Mutating an antibody Fv against TonB

The target is TonB from Betaproteobacteria, an energy transducer that powers nutrient uptake across the outer membrane. The antibody's site covers a set of TonB strands and their neighboring loops.

TonB sequence, possibly a single domain: MVDPSKCGKPPYPSASQRNEEEGVVTLAFLIGVDGTVLDAKVQKSSGYPELDKAARDGLSLCKFKPATVDGAPEQSWTKMQYVWKLQ

Starting Fv: VH: EVQLVESGGGLIQPGGSLRLSCSASEFDIDLYAMTWVRQAPGKGLEWVSIIFTARKTGYADSVKGRFSISRDDSRNTLYLQMNSLRAEDTAVYYCARIESNTNPPRPSLWLDIWGQGTMVTVSS VL: QSALTQPPSASGSPGQSVTISCTGTRSDIRDQLGVSWYQQHPGKAPKLIISENSKRPSGVPARFSGSKSGNRASLTVSGLQTEDEADYYCSSNDLREPKIVFGTGTKVTVL

The two are predicted to dock like this:
């Protein structure tokens, strides 16, 4: 339920790119009633802290559809995987 | 050890202002939502304010418009600016760290680390 | 002001069990929301003893247990010891506004 037009791809950290680090980070985002990210936590590390932080910080700028109960928005955690892959 | 230490309490006249600080040790506050809770003498716990990592804030109705929560992640410190103080604001003020279960993600929030408290007395 | 309702006091002799209720409205204690419990000795800060209805943090004795059914949560202190004499508070959060709610508090006395 992420709309990528609301945020860009996180930039590849320069040190991680030079060291050819890749991996998958799983993030948990607390989504507010207005669809903004309130909090973000690394649920499962990619194995590289710099990749984890770059994904967390970059994807926290995204706008999400808030969860609804009885037609009204509510705060909710959602999880998202981000794949760091070099071209 | 993981620790929170409040400071900035004291005696102030009604209508005055104080700023409380909460310094964190052995963990990085930029990873957590943070909260203030107060306790008037002989009374129970009353939630005051929350600030999320993205800086969204929430306030109890009793303090809205008078209190402002903020964080300085570079100093690892949480703040509570208290303006237009009243006698009913007299309390011990605690800061606390908010924790949650994210594996799997669950909506519950709880206060896993508490500071020792700082006393604010509002009296003429 | 919405507060979770607790009995003002409870008591027991050493070795007995004491159970404290925490009752809210549906929006305060929803099926997917957990209740947390805090212990506070006189002059001290509160300490987390139960999260997510029944989870004990490391270092909390197994004689502390919690449960939830409907809009009612319970904390049970079994094998009561003198150091269990304290104030106990339940708490939950809201999903529509960024706020936390505490219970009214229960003073447990060990006879």
């Amino acid at each position: 339920m992420v709309d990528p037009s609301k945020c860009g791809k996180p930039p590849y950290p320069s040190a991680s790119q030079r060291n050819e680090e890749e991996g998958v980070v799983t993030l948990a985002f607390l989504i507010g009633v207005d669809g903004t990210v309130l909090d973000a936590k690394v649920q499962k590390s990619s194995g590289y802290p710099e990749l984890d932080k770059a994904a967390r910080d970059g994807l926290s700028l995204c706008k999400f559809k808030p969860a609804t109960v009885d037609g009204a928005p509510e705060q909710s955690w959602t999880k998202m995987q981000y794949v760091w892959k070099l071209q | 050890e993981v620790q929170l230490v409040e400071s900035g309490g004291g005696l102030i006249q009604p209508g005055g202002s104080l700023r409380l600080s909460c310094s964190a040790s052995e963990f990085d506050i930029d990873l957590y939502a943070m909260t203030w809770v107060r306790q008037a003498p002989g009374k129970g716990l009353e939630w005051v304010s929350i600030i999320f990592t993205a800086r969204k804030t929430g306030y109890a109705d009793s303090v809205k418009g008078r209190f402002s929560i903020s964080r300085d992640d570079s100093r690892n410190t949480l703040y509570l600016q208290m303006n237009s103080l009243r006698a009913e604001d007299t309390a011990v003020y605690y800061c606390a760290r908010i924790e949650s279960n994210t594996n799997p993600p669950r909506p519950s929030l709880w206060l896993d680390i508490w500071g020792q408290g700082t006393m604010v007395t509002v009296s003429s | 002001q919405s507060a979770l309702t607790q009995p003002p006091s409870a008591s027991g002799s050493p070795g007995q069990s004491v159970t404290i209720s925490c009752t809210g409205t549906r929006s305060d204690i929803r099926d997917q929301l957990g209740v947390s419990w805090y212990q506070q000795h006189p002059g001290k800060a509160p300490k987390l003893i139960i999260s997510e209805n029944s989870k004990r943090p490391s270092g909390v004795p197994a004689r502390f247990s919690g449960s939830k059914s409907g809009n009612r949560a319970s904390l049970t202190v079994s094998g009561l010891q003198t150091e269990d004499e304290a104030d106990y508070y339940c708490s939950s959060n809201d999903l529509r506004e960024p706020k936390i709610v505490f219970g009214t508090g229960t003073k447990v006395t060990v006879l």

The structures and effects described here are computed predictions, not measurements, and real binding may differ. Antibody residues carry HC or LC for the heavy or light chain, numbered sequentially along each, and unprefixed residues belong to TonB.

At the start, CDR-H2 lies against L38 and D39, CDR-H3 reaches across A28, K41, Q43 and W77, and the LC meets the loop holding E74 and Q75. Each design is made from, and compared with, the best so far, called the working design.

Design 1. HC D30E lengthens a CDR-H1 acid that only grazes R56 on a TonB helix. The variant's predicted grip is no tighter or looser than before. Glutamate forms a salt bridge with R56, but HC K56 loses its bridge to D34, so gain and loss may cancel. The mutation is not kept.

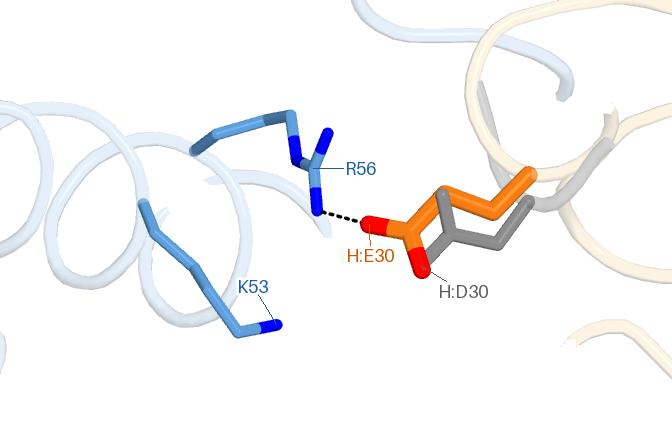
HC D30E beside K53 and R56, with the old side chain gray, the new one orange and TonB residues blue. In every panel, a dashed line is a polar contact in that particular model; only those that persist from model to model count as bonds in the text.

Design 2. HC D30S/F52V/T102S is combined with LC L95P. Beforehand, HC D30 grazes R56, HC F52 rests on L30, L38 and D39, HC T102 meets A28, Q43 and W77, and LC L95 touches E74 and pairs backbones with Q75. Relative to the working design, the set is predicted to disfavor complex formation and is dropped. No reliable bound arrangement emerges. Smaller side chains may lose packing, and proline cannot donate a backbone hydrogen bond, but the cause is uncertain.

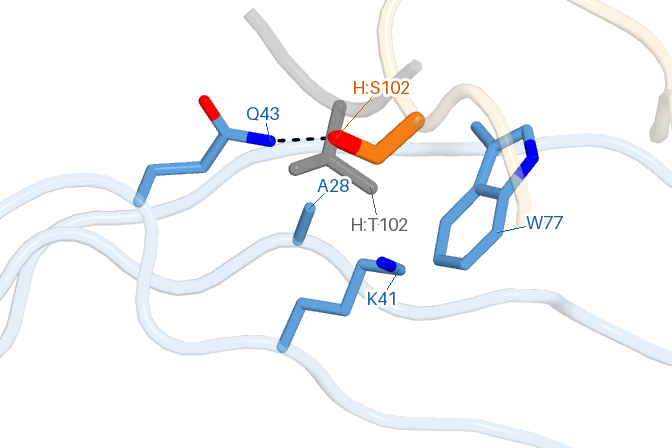
HC T102S with A28, K41, Q43 and W77.

Design 3. HC T102P replaces the CDR-H3 threonine that sits on A28 and W77 and hydrogen bonds to Q43 through its backbone. With this mutation, predicted affinity climbs sharply. Proline gives up that bond but adds packing against K41, while HC N103 bonds to Q43 and HC P107 settles on Q75. The ring probably suits this largely nonpolar patch and may stiffen the loop. This becomes the working design.

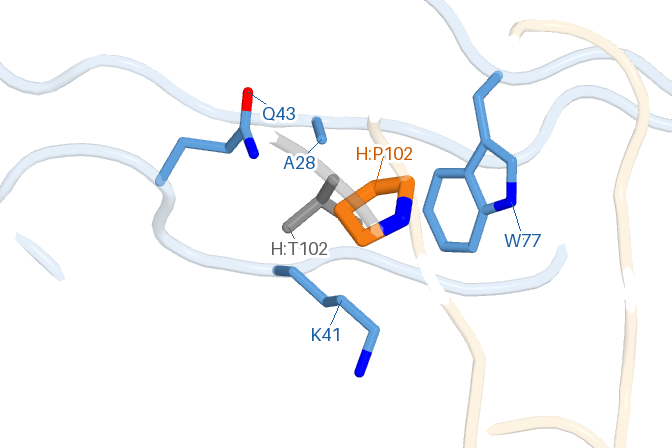
HC T102P with A28, K41, Q43 and W77.

Design 4. HC L31N/A33S/E99W/P105R changes, respectively, light contacts with R56 and D39, a salt bridge to K41, and backbone bonds to S76 and W77. The modelled grip stays about the same. HC N31 and HC S33 hydrogen bond to R56 and D39, HC W99 leans on K41, and HC R105 bridges to E74. Losing the K41 bridge and the HC T53 backbone bond to L38 may offset these gains. The set is not kept.

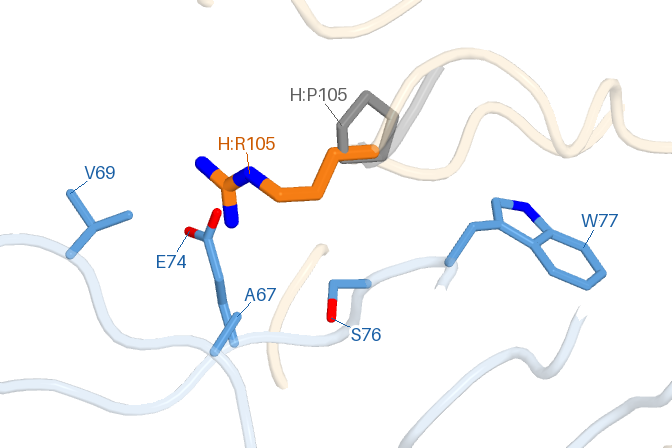
HC P105R with A67, V69, E74, S76 and W77.

Design 5. HC P104R replaces a CDR-H3 proline that just brushes W77. Relative to the working design, it seems to leave predicted complex formation unaffected and is set aside. Arginine also only brushes W77, suggesting a position at the fringe of the interface.

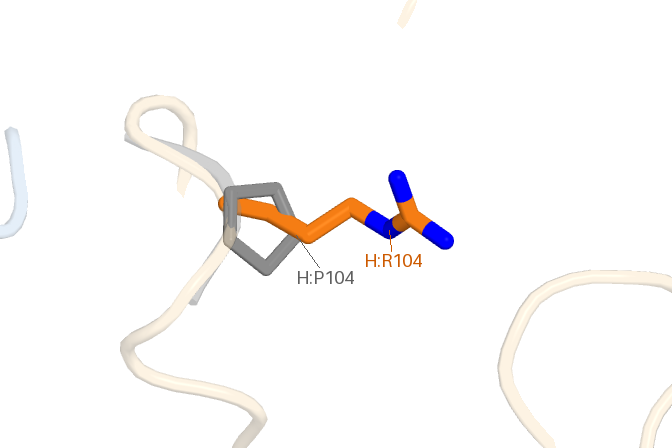
HC P104R, with no TonB residue near enough to draw.

Design 6. HC E99W, now alone, removes the acid paired with K41. Computed affinity is preserved, and the working design stands. Tryptophan scarcely reaches K41, while HC S100 gains a hydrogen bond to W77. Either that bond compensates, or the salt bridge contributes little, as is common for charges exposed to water.

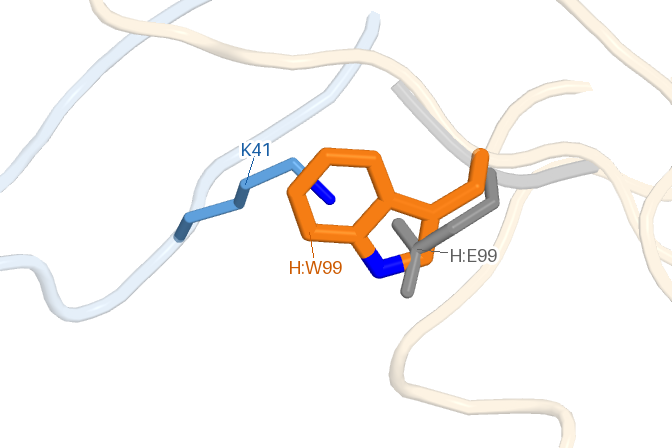
HC E99W beside K41.

Design 7. HC L31Q/A33S/F52N/S100D replaces the phenylalanine lying on L38 and D39, plus residues that between them skim R56, D39, K41 and W77. The variant's predicted grip is far looser, and it is discarded. HC N52 packs only against L38. HC D100 takes over the K41 bridge from HC E99 but sits close to the acidic D39. Repulsion and lost aromatic packing are plausible causes, though neither is isolated.

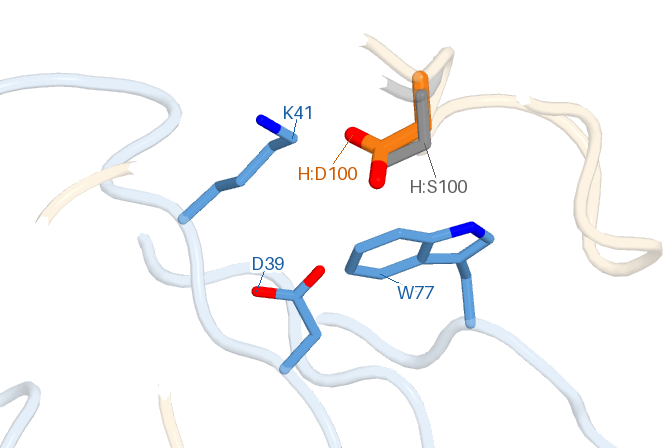
HC S100D with D39, K41 and W77.

Design 8. HC P104K joins LC N93Y/D94S/L95S in CDR-L3. HC P104 brushes W77, LC N93 has no lasting contact, LC D94 grazes Q75, and LC L95 touches E74 and pairs backbones with Q75. Relative to the working design, the set is predicted to favor complex formation. LC Y93 both packs against and hydrogen bonds to Q75, LC S95 keeps the backbone pairing, LC E97 adds a backbone bond to Q75, and LC R96 bridges to E74. HC K104 and LC S94 remain marginal, so a fuller hold on this TonB loop is the likely explanation. All four mutations enter the working design.

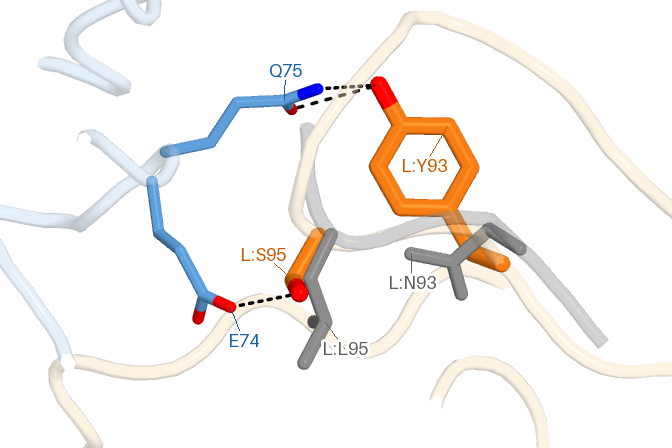
LC N93Y/L95S beside E74 and Q75.

Design 9. HC A54W/N103Y/R106K comes with LC E97Y. HC A54 packs and pairs backbones with L38, HC N103 bonds to K79, HC R106 has no stable partner, and the LC E97 backbone bonds to Q75. Where these mutations are made, predicted affinity falls steeply, so none is kept. HC W54 reaches V37, D57 and S60, HC Y103 meets Q43, and HC K106 bridges to E74. However, the K79 and Q75 bonds, the K41 bridge and some CDR-H2 contacts with D39 disappear. The added bulk may unseat existing interactions.

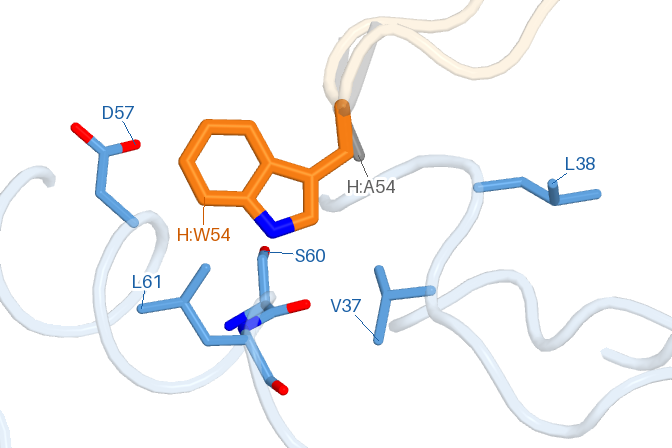
HC A54W with V37, L38, D57, S60 and L61.

Design 10. HC F52L swaps the aromatic ring on L38 and D39 for a smaller, branched hydrophobic group. The modelled grip is looser, so phenylalanine stays. Leucine touches the same residues, and the contacts do not clearly explain the loss. A broad, flat ring may simply cover this strand better.

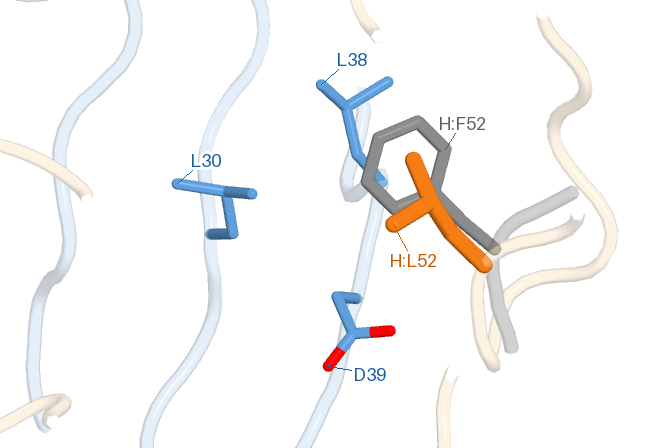
HC F52L with L30, L38 and D39.

Design 11. HC L31P/T53D/E99R is paired with LC S95K. HC L31 skims K41 and R56, HC T53 hydrogen bonds to D39 and the A40 backbone, HC E99 bridges to K41, and LC S95 pairs backbones with Q75. Relative to the working design, the set is expected to strongly disfavor complex formation and is dropped. The antibody shifts position, the mutated HC residues lose steady contact, and LC K95 lands on E20. Placing an acid by D39 and a base by K41 may drive it from its original seat.

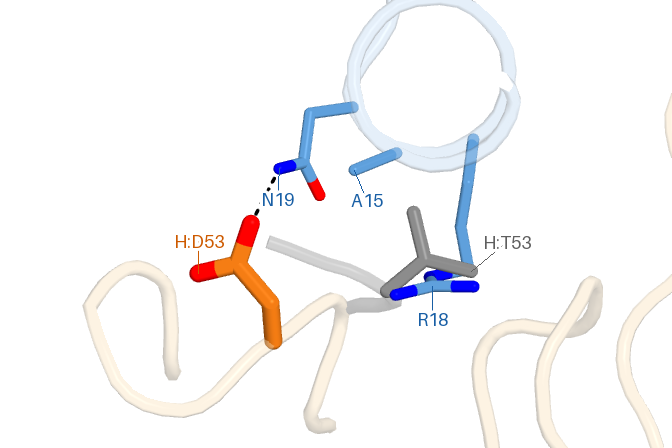
HC T53D with A15, R18 and N19, the old binder overlaid on the new pose.

Design 12. LC Y93T removes the tyrosine that lies against Q75 and hydrogen bonds to it. Predicted affinity slips, and tyrosine is retained. Threonine makes no lasting contact, and the LC E97 backbone bond to Q75 gives way to one from LC S94. This single mutation suggests that tyrosine's reach contributes to the gain in design 8.

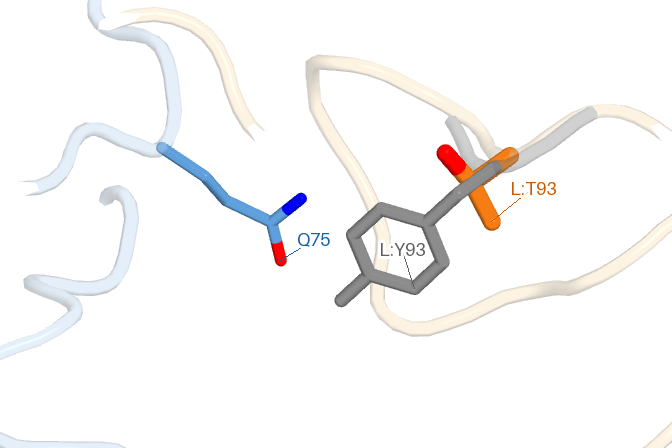
LC Y93T beside Q75.

Design 13. HC P105R, this time alone, alters a residue whose backbone pairs with that of W77. The predicted grip is neither tighter nor looser, and proline stays. Arginine keeps the same bond, so the main chain probably matters more here than the side chain.

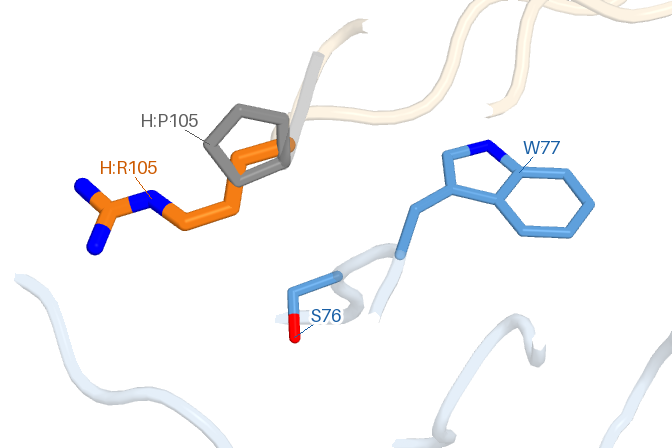
HC P105R beside S76 and W77.

Design 14. HC A33D puts an acid in place of a CDR-H1 alanine that lightly touches D39. Relative to the working design, it is computed to disfavor complex formation and is not kept. Aspartate lies near D39, HC T53 loses some of its hold on that residue, and HC A54 loses its backbone bond to L38. Repulsion likely disturbs the neighboring CDR-H2.

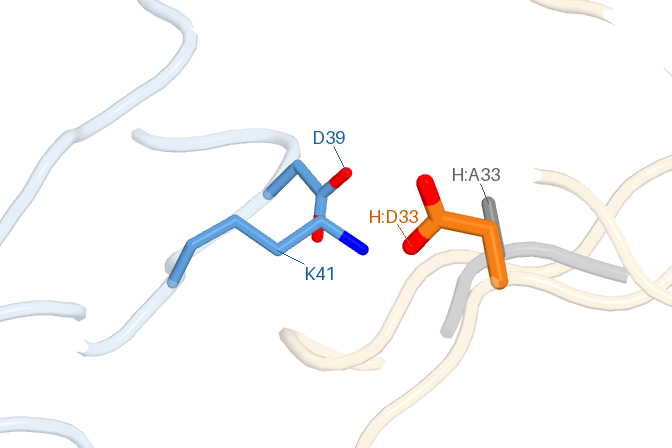
HC A33D beside D39 and K41.

Design 15. HC K56R exchanges a CDR-H2 lysine that hydrogen bonds to T36 and rests on L38. Modelled affinity is preserved, leaving the working design unchanged. Arginine keeps both contacts and adds packing on T36, so either long, basic side chain appears to serve.

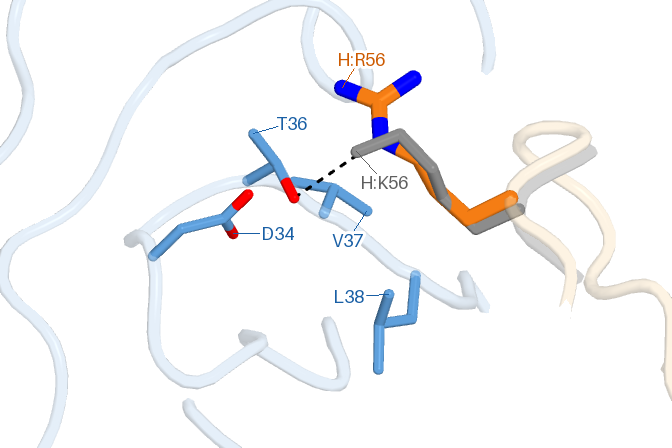
HC K56R with D34, T36, V37 and L38.

Design 16. HC I29V/D30E is combined with LC L33D/S95L. HC I29 and LC L33 lack stable contacts, HC D30 by now bridges to K53 and R56, and LC S95 pairs backbones with Q75. The variant's expected grip is much as before, and it is not adopted. HC E30 keeps both bridges, LC L95 adds packing on E74, and the other two stay out of contact. The main interactions survive, which probably explains the level outcome.

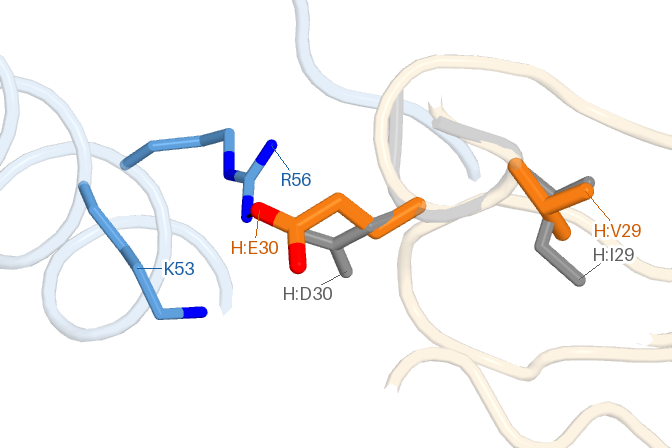
HC I29V/D30E with K53 and R56.

The best overall is design 8, which carries HC T102P/P104K and LC N93Y/D94S/L95S. It has a confidently modelled interface and is predicted to bind far better than the starting Fv.

Final Fv: VH: EVQLVESGGGLIQPGGSLRLSCSASEFDIDLYAMTWVRQAPGKGLEWVSIIFTARKTGYADSVKGRFSISRDDSRNTLYLQMNSLRAEDTAVYYCARIESNPNKPRPSLWLDIWGQGTMVTVSS VL: QSALTQPPSASGSPGQSVTISCTGTRSDIRDQLGVSWYQQHPGKAPKLIISENSKRPSGVPARFSGSKSGNRASLTVSGLQTEDEADYYCSSYSSREPKIVFGTGTKVTVL

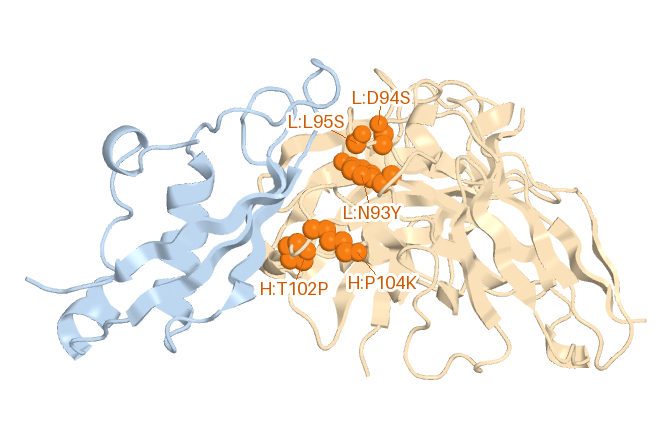
The final complex, with TonB pale blue, the antibody pale orange and side chains that differ from the start as orange spheres.

The predictions favor a binder that holds three parts of TonB. On the patch formed by A28, K41, Q43 and W77, they favor the compact, nonpolar ring of HC P102, the clearest gain from one mutation. Along L38 to A40, they favor aromatic HC F52, accompanied by hydrogen-bonding HC T53 and small HC A54, although the latter two are changed only in combinations. At the E74 and Q75 loop, they favor LC Y93, which can both pack and hydrogen bond, supported by backbone pairing from LC S95 and the charge of LC R96.

Around this core there is latitude: either acid at HC 30 facing K53 and R56, either base at HC 56, glutamate or tryptophan at HC 99, and proline or arginine at HC 104 and HC 105. The predictions argue against acids near D39, most directly at HC 33, against shrinking HC F52 or LC Y93, and against gaining new contacts at the expense of those along the L38 to A40 strand.